We started from a helical minibinder of 82 residues, modelled against a bacterial 2Fe-2S cluster assembly ferredoxin. Every structure and every change in binding here was computed, and none was measured.

The target: MPKVTFKSPLAEVSADVPTGTTLLDAAEACGAQVGHSCGGVCGCSTCHIWVRKGLDSLSEQTDAEADRLDMGFDVRPYSRLSCQTELGAEDILVEITEESLTAFMDENPVLRRSLEAEGKWPLKK

The starting binder: NLEELAELYSKEQRVFVKPVARLREKPEERALKDLERIRRNVEFFRREGDYESAEAYVEGLRVLERSPSLSSRVRRLIREIQ

Modelled complex:
């Protein structure tokens, strides 16, 4: 099974998941802090991530994903929407975008408050 | 041709050349939208110093520009990106 690693300033976690699994489902399987305010239906850009290794092995980006992603923050050539992106056979390295991490914290206010009390959230400017 | 050009690049860079190859298969309005995205990606790679990835796009656009089936609007935007 391919291994997907999710990296952010706060944590690095990974999962071994079957091919065809979405990057968002993989994130949920290992507890990666990827936002998904629309529930993963391509209705927002909060599941926006950067693929740093293995980009060529992932499912092809559709026009619908590309159009939605263009509304995102800090979009790069290797940006994908994790809810629309399926794993192929290769191991993947994902960097969680600040946009998605912020959405995750808004979705999880108890965790956010805990991290704020420890001085770990928000991230330094 | 574009397929042969893609073989000259690494696996990671081939993902950038493929969208260029597909522009000839798309309606004009979609092709123009995709070209604006390609322009932004070329600018990003140049700013980051990843000239090889930027060149992958640009070389693909040079090959595509010779296609007789492109509209003048598409052809003009391709020249502007280079």
């Amino acid at each position: 099974m391919p291994k997907v690693t999710f990296k952010s300033p706060l944590a690095e976690v990974s999962a071994d998941v079957p091919t065809g699994t979405t990057l968002l489902d993989a994130a949920e399987a290992c507890g990666a802090q990827v936002g998904h305010s629309c529930g993963g239906v391509c209705g927002c850009s909060t599941c926006h991530i950067w693929v740093r290794k293995g980009l060529d092995s992932l499912s092809e980006q559709t026009d619908a994903e590309a159009d939605r992603l263009d509304m995102g923050f800090d979009v790069r050539p290797y940006s994908r929407l994790s809810c629309q992106t399926e794993l192929g056979a290769e191991d993947i390295l994902v960097e969680i975008t600040e946009e998605s991490l912020t959405a995750f914290m808004d979705e999880n206010p108890v965790l956010r408050r805990s991290l704020e009390a420890e001085g770990k959230w928000p991230l330094k400017k | 041709n574009l397929e042969e050009l893609a073989e000259l690049y690494s696996k990671e860079q081939r993902v950038f050349v493929k969208p260029v190859a597909r522009l000839r298969e798309k309606p004009e309005e979609r092709a123009l939208k995709d070209l604006e995205r390609i322009r932004r990606n070329v600018e990003f790679f140049r700013r980051e110093g990843d000239y090889e990835s930027a060149e992958a796009y640009v070389e693909g656009l040079r090959v595509l520009e010779r296609s007789p089936s492109l509209s003048s609007r598409v052809r003009r935007l391709i020249r502007e990106i280079q």

The binder lay against the target with its second and third helices. Its K11, K18, R22, K26, R30, K33 and R40 formed salt bridges across an acidic surface made of the target's D56, E60, D63, D67, D70 and E90. Alongside, binder V15 and F16 rested on target L55, while binder F16, N41, F44 and F45 gathered around target P77. Binder E12 hydrogen-bonded to the target backbone, and binder D34 sat close to a like charge, target D63.

## Round 1: positions 22 and 44

The first replacements in the binder, R22→K and F44→H, brought a large predicted loss. In helix 2, R22 had paired with target E60, and in helix 3, F44 had lain against target R76, P77 and Y78. Lysine keeps the charge with less reach, and histidine is smaller and more polar than phenylalanine, so either could have mattered. The variant could not be placed reliably, and the starting design stayed.

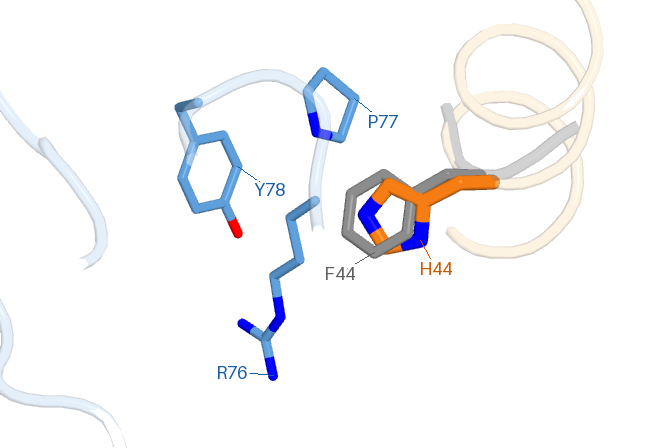
F44→H laid onto the earlier pose, with the old side chain gray, the new one orange, and target R76, P77 and Y78 blue. These views use one predicted model apiece and draw its polar contacts as dashes; only those that persist from model to model count as bonds in the text.

## Round 2: positions 9, 16 and 67

With Y9→M, F16→Y and S67→E, the design ranked better. Positions 9 and 67 lay in loops and made no lasting target contact before or after. In helix 2, F16 had packed against target L55 and P77, whereas the tyrosine only grazed them and target Y78.

Elsewhere, binder E12 lost its hydrogen bonds to the backbone of target G54 and L55, but binder R37 settled against target A66 and bridged to D67 and D70. That new charge pairing may explain the predicted gain, though no single replacement can be credited. All three were carried forward.

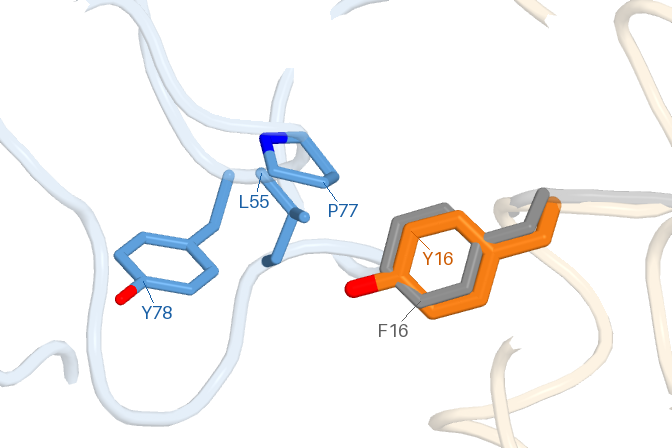
F16→Y beside target L55, P77 and Y78.

## Round 3: positions 18 and 30

K18→R with R30→H ranked far worse than the best design so far. K18, in helix 2, had only brushed target D56, but R30, in helix 3, had formed salt bridges with target D63 and D67. Histidine is short and mostly uncharged, which plausibly made it a poor partner for those aspartates. There was no dependable pose to check this against, and the pair was dropped.

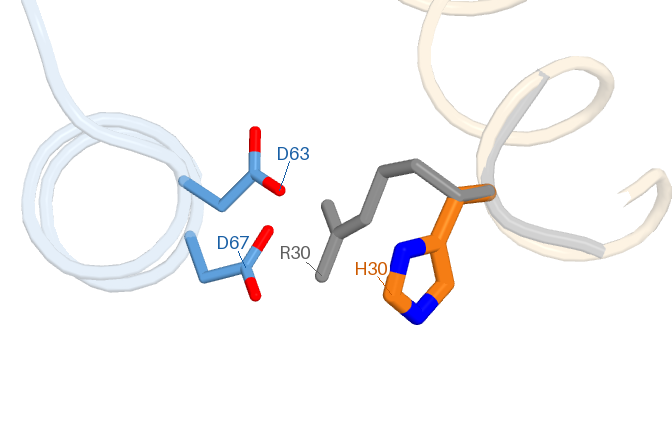
R30→H laid onto the earlier pose, near target D63 and D67.

## Round 4: positions 11 and 19

K11→P and P19→A, both in helix 2, gave a predicted gain and were kept. K11 had leaned on target D56 and paired with target E90, while the proline merely skimmed D56. Position 19 had no steady contact either way. However, binder K18 now packed and paired with target D56, and binder F45 reached target Y78.

Proline is usually tolerated near the start of a helix and disruptive in the middle, so these replacements together may have let helix 2 present its side chains better.

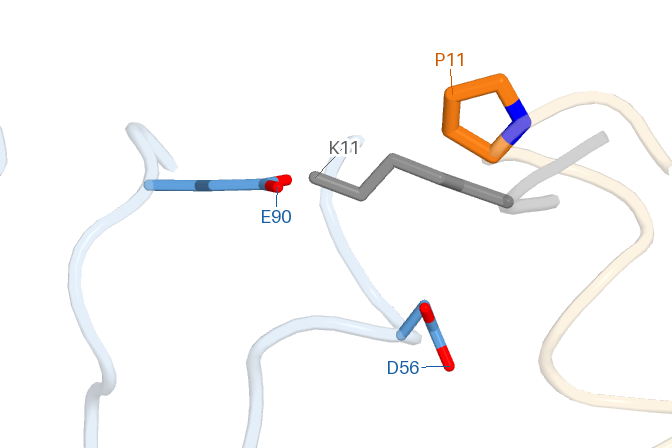
K11→P with target D56 and E90.

## Round 5: positions 37, 44 and 45

R37→E, F44→M and F45→L, all in helix 3, left the ranking about where it was, but the binder took a different pose. R37 had paired with target D67 and D70, and the phenylalanines had covered target P77 and Y78. Now E37 lightly touched target T19, and M44 and L45 lay on target M1.

The similar ranking therefore did not show that the original site would accept a reversed charge or the loss of those rings. The replacements were not kept.

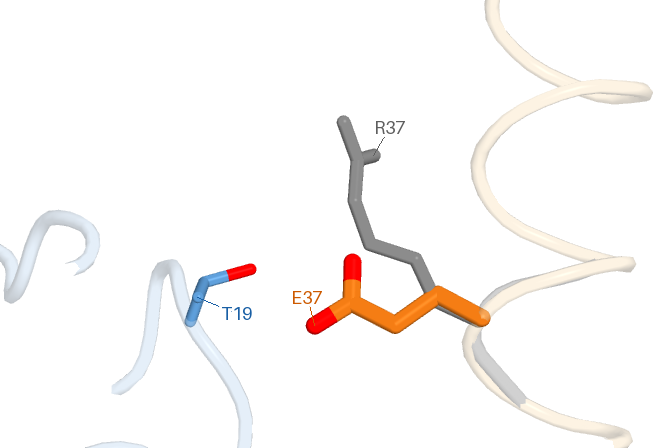
R37→E near target T19, with the old binder laid onto the new pose.

## Round 6: positions 11, 18 and 30

P11→N, K18→L and R30→K produced a large predicted loss and were discarded. N11 made only glancing contact with target D56 and E90. L18 gave up the lysine's hold on target D56, although binder R14 picked up a salt bridge there. K30 still lay against target D63 and paired with D67, but no longer bridged to D63. Weaker charge pairing at positions 18 and 30 was a likely cause.

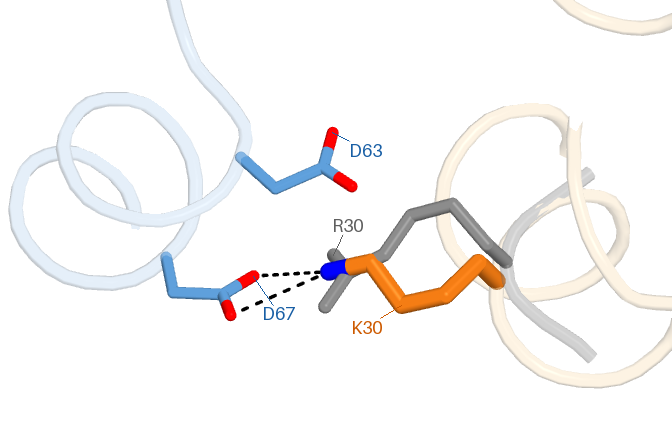
R30→K beside target D63 and D67.

## Round 7: positions 37 and 45

Next came R37→H and F45→I, which ranked far worse and were set aside. R37 had joined target D67 and D70, and F45 had rested on target P77 and Y78. No trustworthy pose emerged for the variant. Histidine probably could not supply the arginine's charge, and branched isoleucine lacks the flat face that suits proline and tyrosine rings.

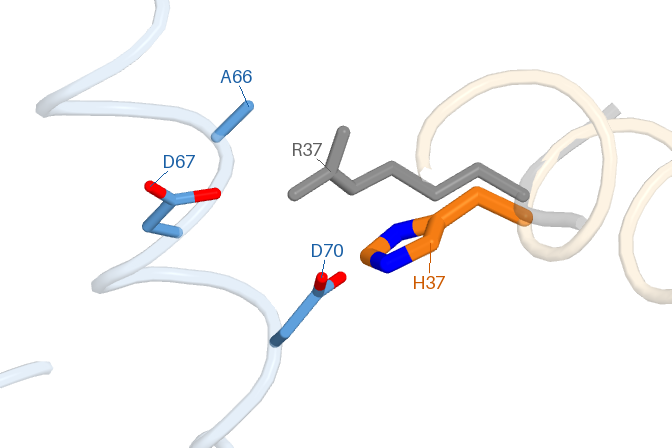
R37→H laid onto the earlier pose, with target A66, D67 and D70.

## Round 8: positions 30 and 37

For R30→Y with R37→N, the predicted loss was again large. Between them, these helix 3 arginines had spanned target D63, D67 and D70. Tyrosine and asparagine can hydrogen-bond but offer no positive charge, which may be why the variant found no convincing placement. The best design so far stood.

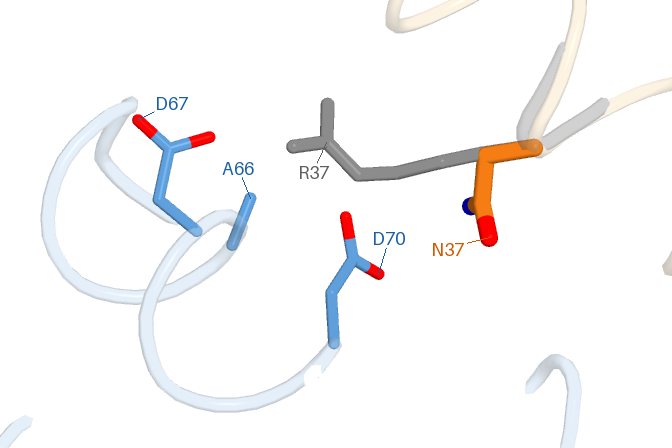
R37→N overlaid on the earlier pose, beside target A66, D67 and D70.

## Round 9: positions 14, 37 and 41

The combination of R14→V, R37→Y and N41→H ranked far worse and went no further. R14, in helix 2, had grazed target D56, R37 had paired with target D67 and D70, and N41, in helix 3, had sat against target P77. Lost positive charge or crowding by the larger histidine could have contributed, but the new pose was too uncertain to tell.

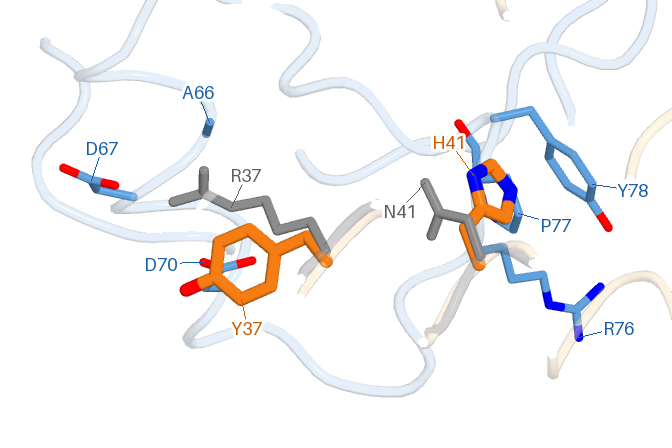
R37→Y and N41→H laid onto the earlier pose, with target A66, D67, D70, R76, P77 and Y78.

## Round 10: positions 16 and 30

Y16→L and R30→Q led to a large predicted loss, so neither was retained. Leucine lost the tyrosine's contact with target L55. Glutamine still lay against target D63, but without the salt bridges to D63 and D67. Binder K18 also stopped packing against target D56, as did binder F45 against target Y78, suggesting that the interface had loosened beyond the replaced positions.

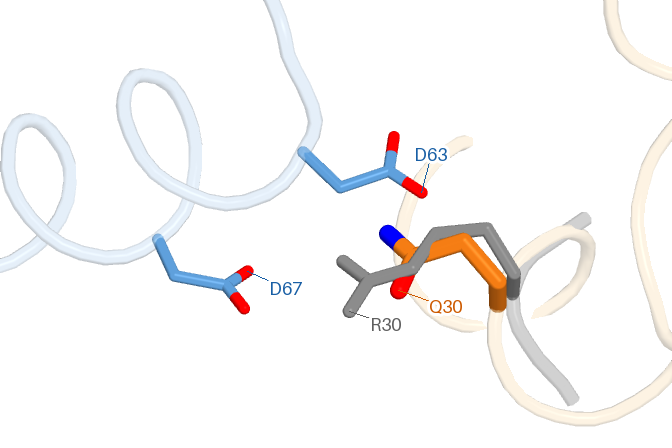
R30→Q with target D63 and D67.

## Round 11: positions 22 and 37

Pairing R22→K with R37→N ranked far worse and left the best design so far unchanged. R22 had both packed and paired with target E60, while R37 had engaged target A66, D67 and D70. The variant had no reliable pose, perhaps because one side chain lost reach and the other lost charge. Each replacement had appeared in an earlier predicted loss, but neither had been tried alone.

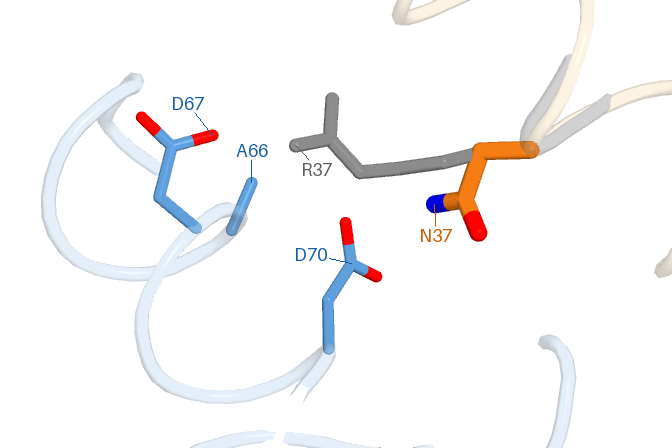
R37→N placed on the earlier pose, near target A66, D67 and D70.

## Round 12: positions 4 and 25

E4→R in helix 1 and E25→D in helix 2 ranked better, and both were carried forward. Neither position touched the target steadily before or after, although binder R14 gained a salt bridge to target D56. A more positive binder might suit this acidic surface at a distance, but the contacts did not clearly explain the result.

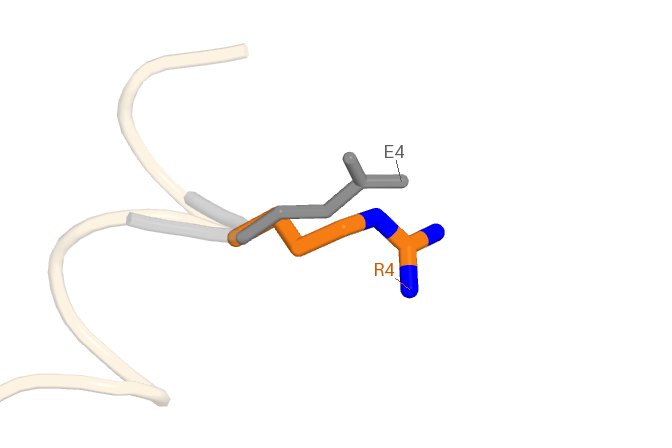
E4→R, with no target residue close enough to be drawn.

## Round 13: positions 8 and 59

L8→R and E59→M made little difference to the ranking and were not adopted. These positions, in helices 1 and 4, stayed out of steady contact with the target. The binder had again become more positive, so overall charge alone seemed insufficient for a predicted gain.

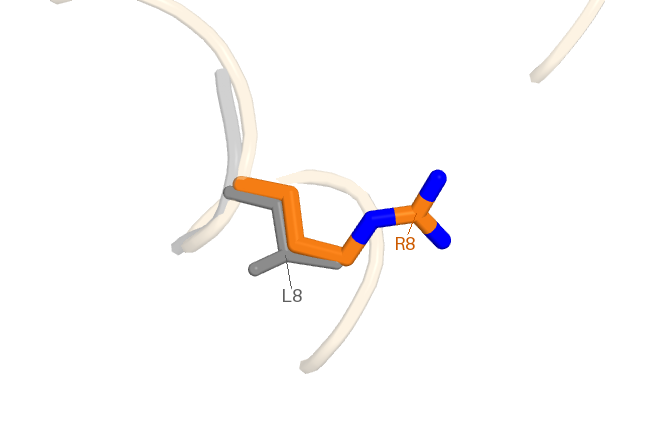
L8→R, with no target residue within drawing range.

## Round 14: positions 8 and 13

With L8→R and Q13→A, the design ranked about level with the best so far, which stayed in place. Neither position 8 nor position 13, in helix 2, held a target contact before or after. Binder R14 lost its packing and salt bridge with target D56 at no evident cost, a reason for caution in crediting that bridge for round 12.

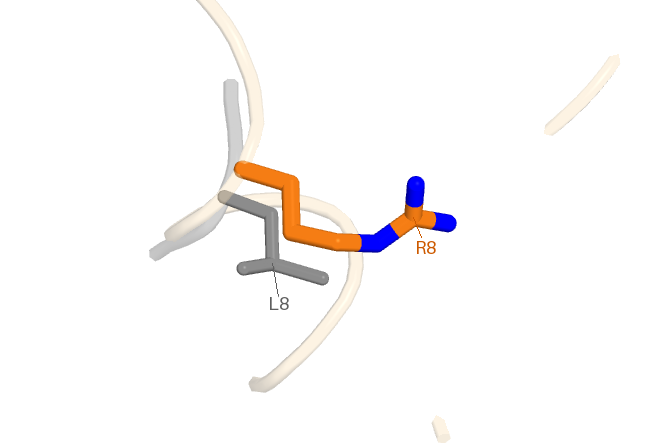
L8→R in this variant, with no target residue near enough to show.

## Round 15: positions 30 and 45

R30→I together with F45→W gave a large predicted loss and was dropped. R30 had paired with target D63 and D67, and F45 had fitted against target P77 and Y78. Isoleucine cannot form salt bridges, and tryptophan may have been too bulky, though without a credible pose the cause remained an inference.

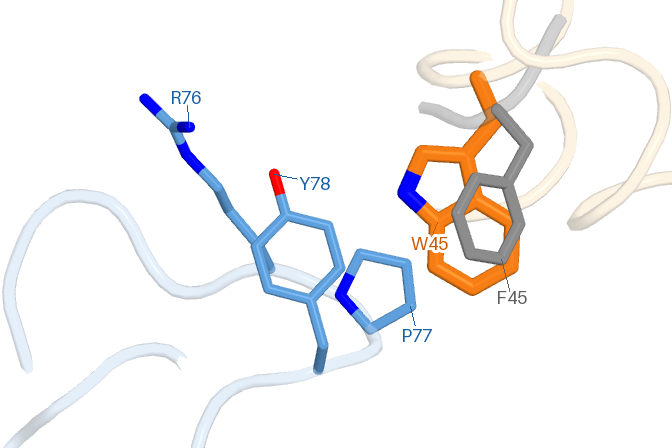
F45→W laid onto the earlier pose, beside target R76, P77 and Y78.

## Round 16: positions 16 and 30

Y16→L, this time with R30→K, ranked far worse and was not kept. Leucine lost the tyrosine's contacts with target L55 and P77, and lysine bridged to target D63 but not D67. Binder V15 and K18 no longer packed against target D56, nor binder F45 against target Y78.

As in round 6, lysine could not pair with both aspartates at once. Arginine's broad charged group seemed better shaped for that, though the leucine may have shared in the loss.

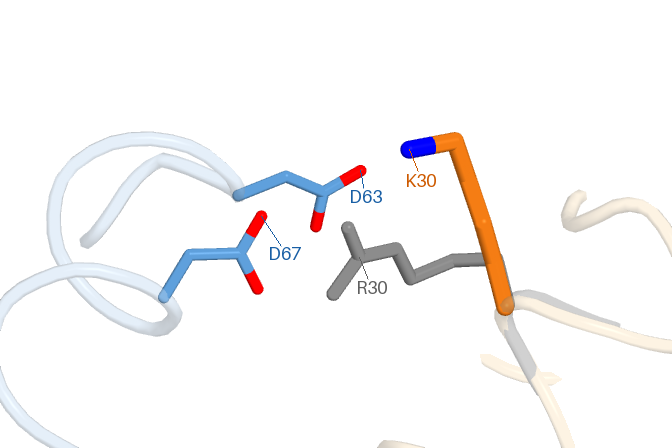
R30→K near target D63 and D67.

## Round 17: positions 16, 33 and 37

Y16→F, K33→W and R37→S resulted in a large predicted loss and were rejected. Y16 had rested on target L55 and P77, while K33 and R37, in helix 3, had both paired with target D67, and R37 also with D70. The variant could not be positioned with confidence. Since phenylalanine had packed at position 16 in the starting design, the lost charges were the likelier cause.

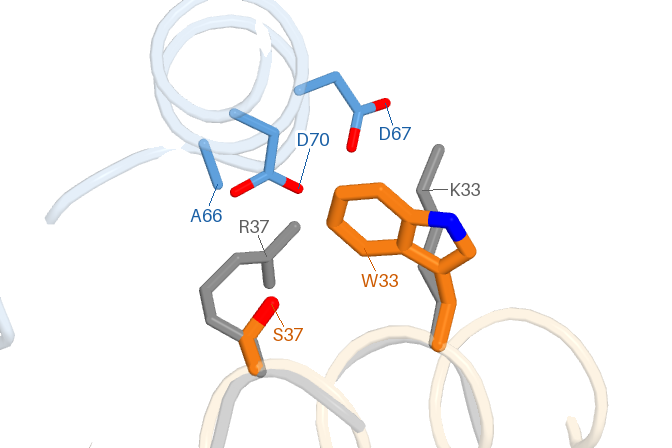
R37→S and K33→W laid onto the earlier pose, with target A66, D67 and D70.

## What the predictions favored

The best design overall came from round 12 and carried E4→R, Y9→M, K11→P, F16→Y, P19→A, E25→D and S67→E. It ranked far better than the start, with a confidently predicted interface.

Its sequence: NLERLAELMSPEQRVYVKAVARLRDKPEERALKDLERIRRNVEFFRREGDYESAEAYVEGLRVLEREPSLSSRVRRLIREIQ

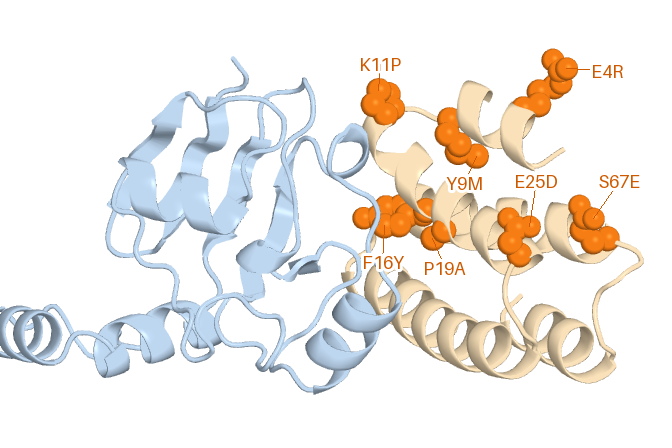
The whole final complex, with the target pale blue, the binder pale orange, and side chains that differ from the start as orange spheres.

Every predicted gain came from replacements outside helix 3, accompanied by new contacts from unchanged residues. Because replacements always came in groups, the preferences at single positions remained inferences.

The predictions favored long, positive side chains facing the target's acids: binder R30 and R37, supported by K26, K33 and R40, across target D63, D67 and D70, with binder R22 at target E60 and binder K18 at target D56. They also favored compact packing beside that charged surface, with binder V15 and an aromatic ring at position 16 on target L55, and binder N41, F44 and F45 around target P77 and Y78.

At this site, they argued against removing the charge at binder positions 30 or 37, exchanging arginine for lysine at 22 or 30, placing leucine at 16, or changing the size and shape of the rings at 44 and 45.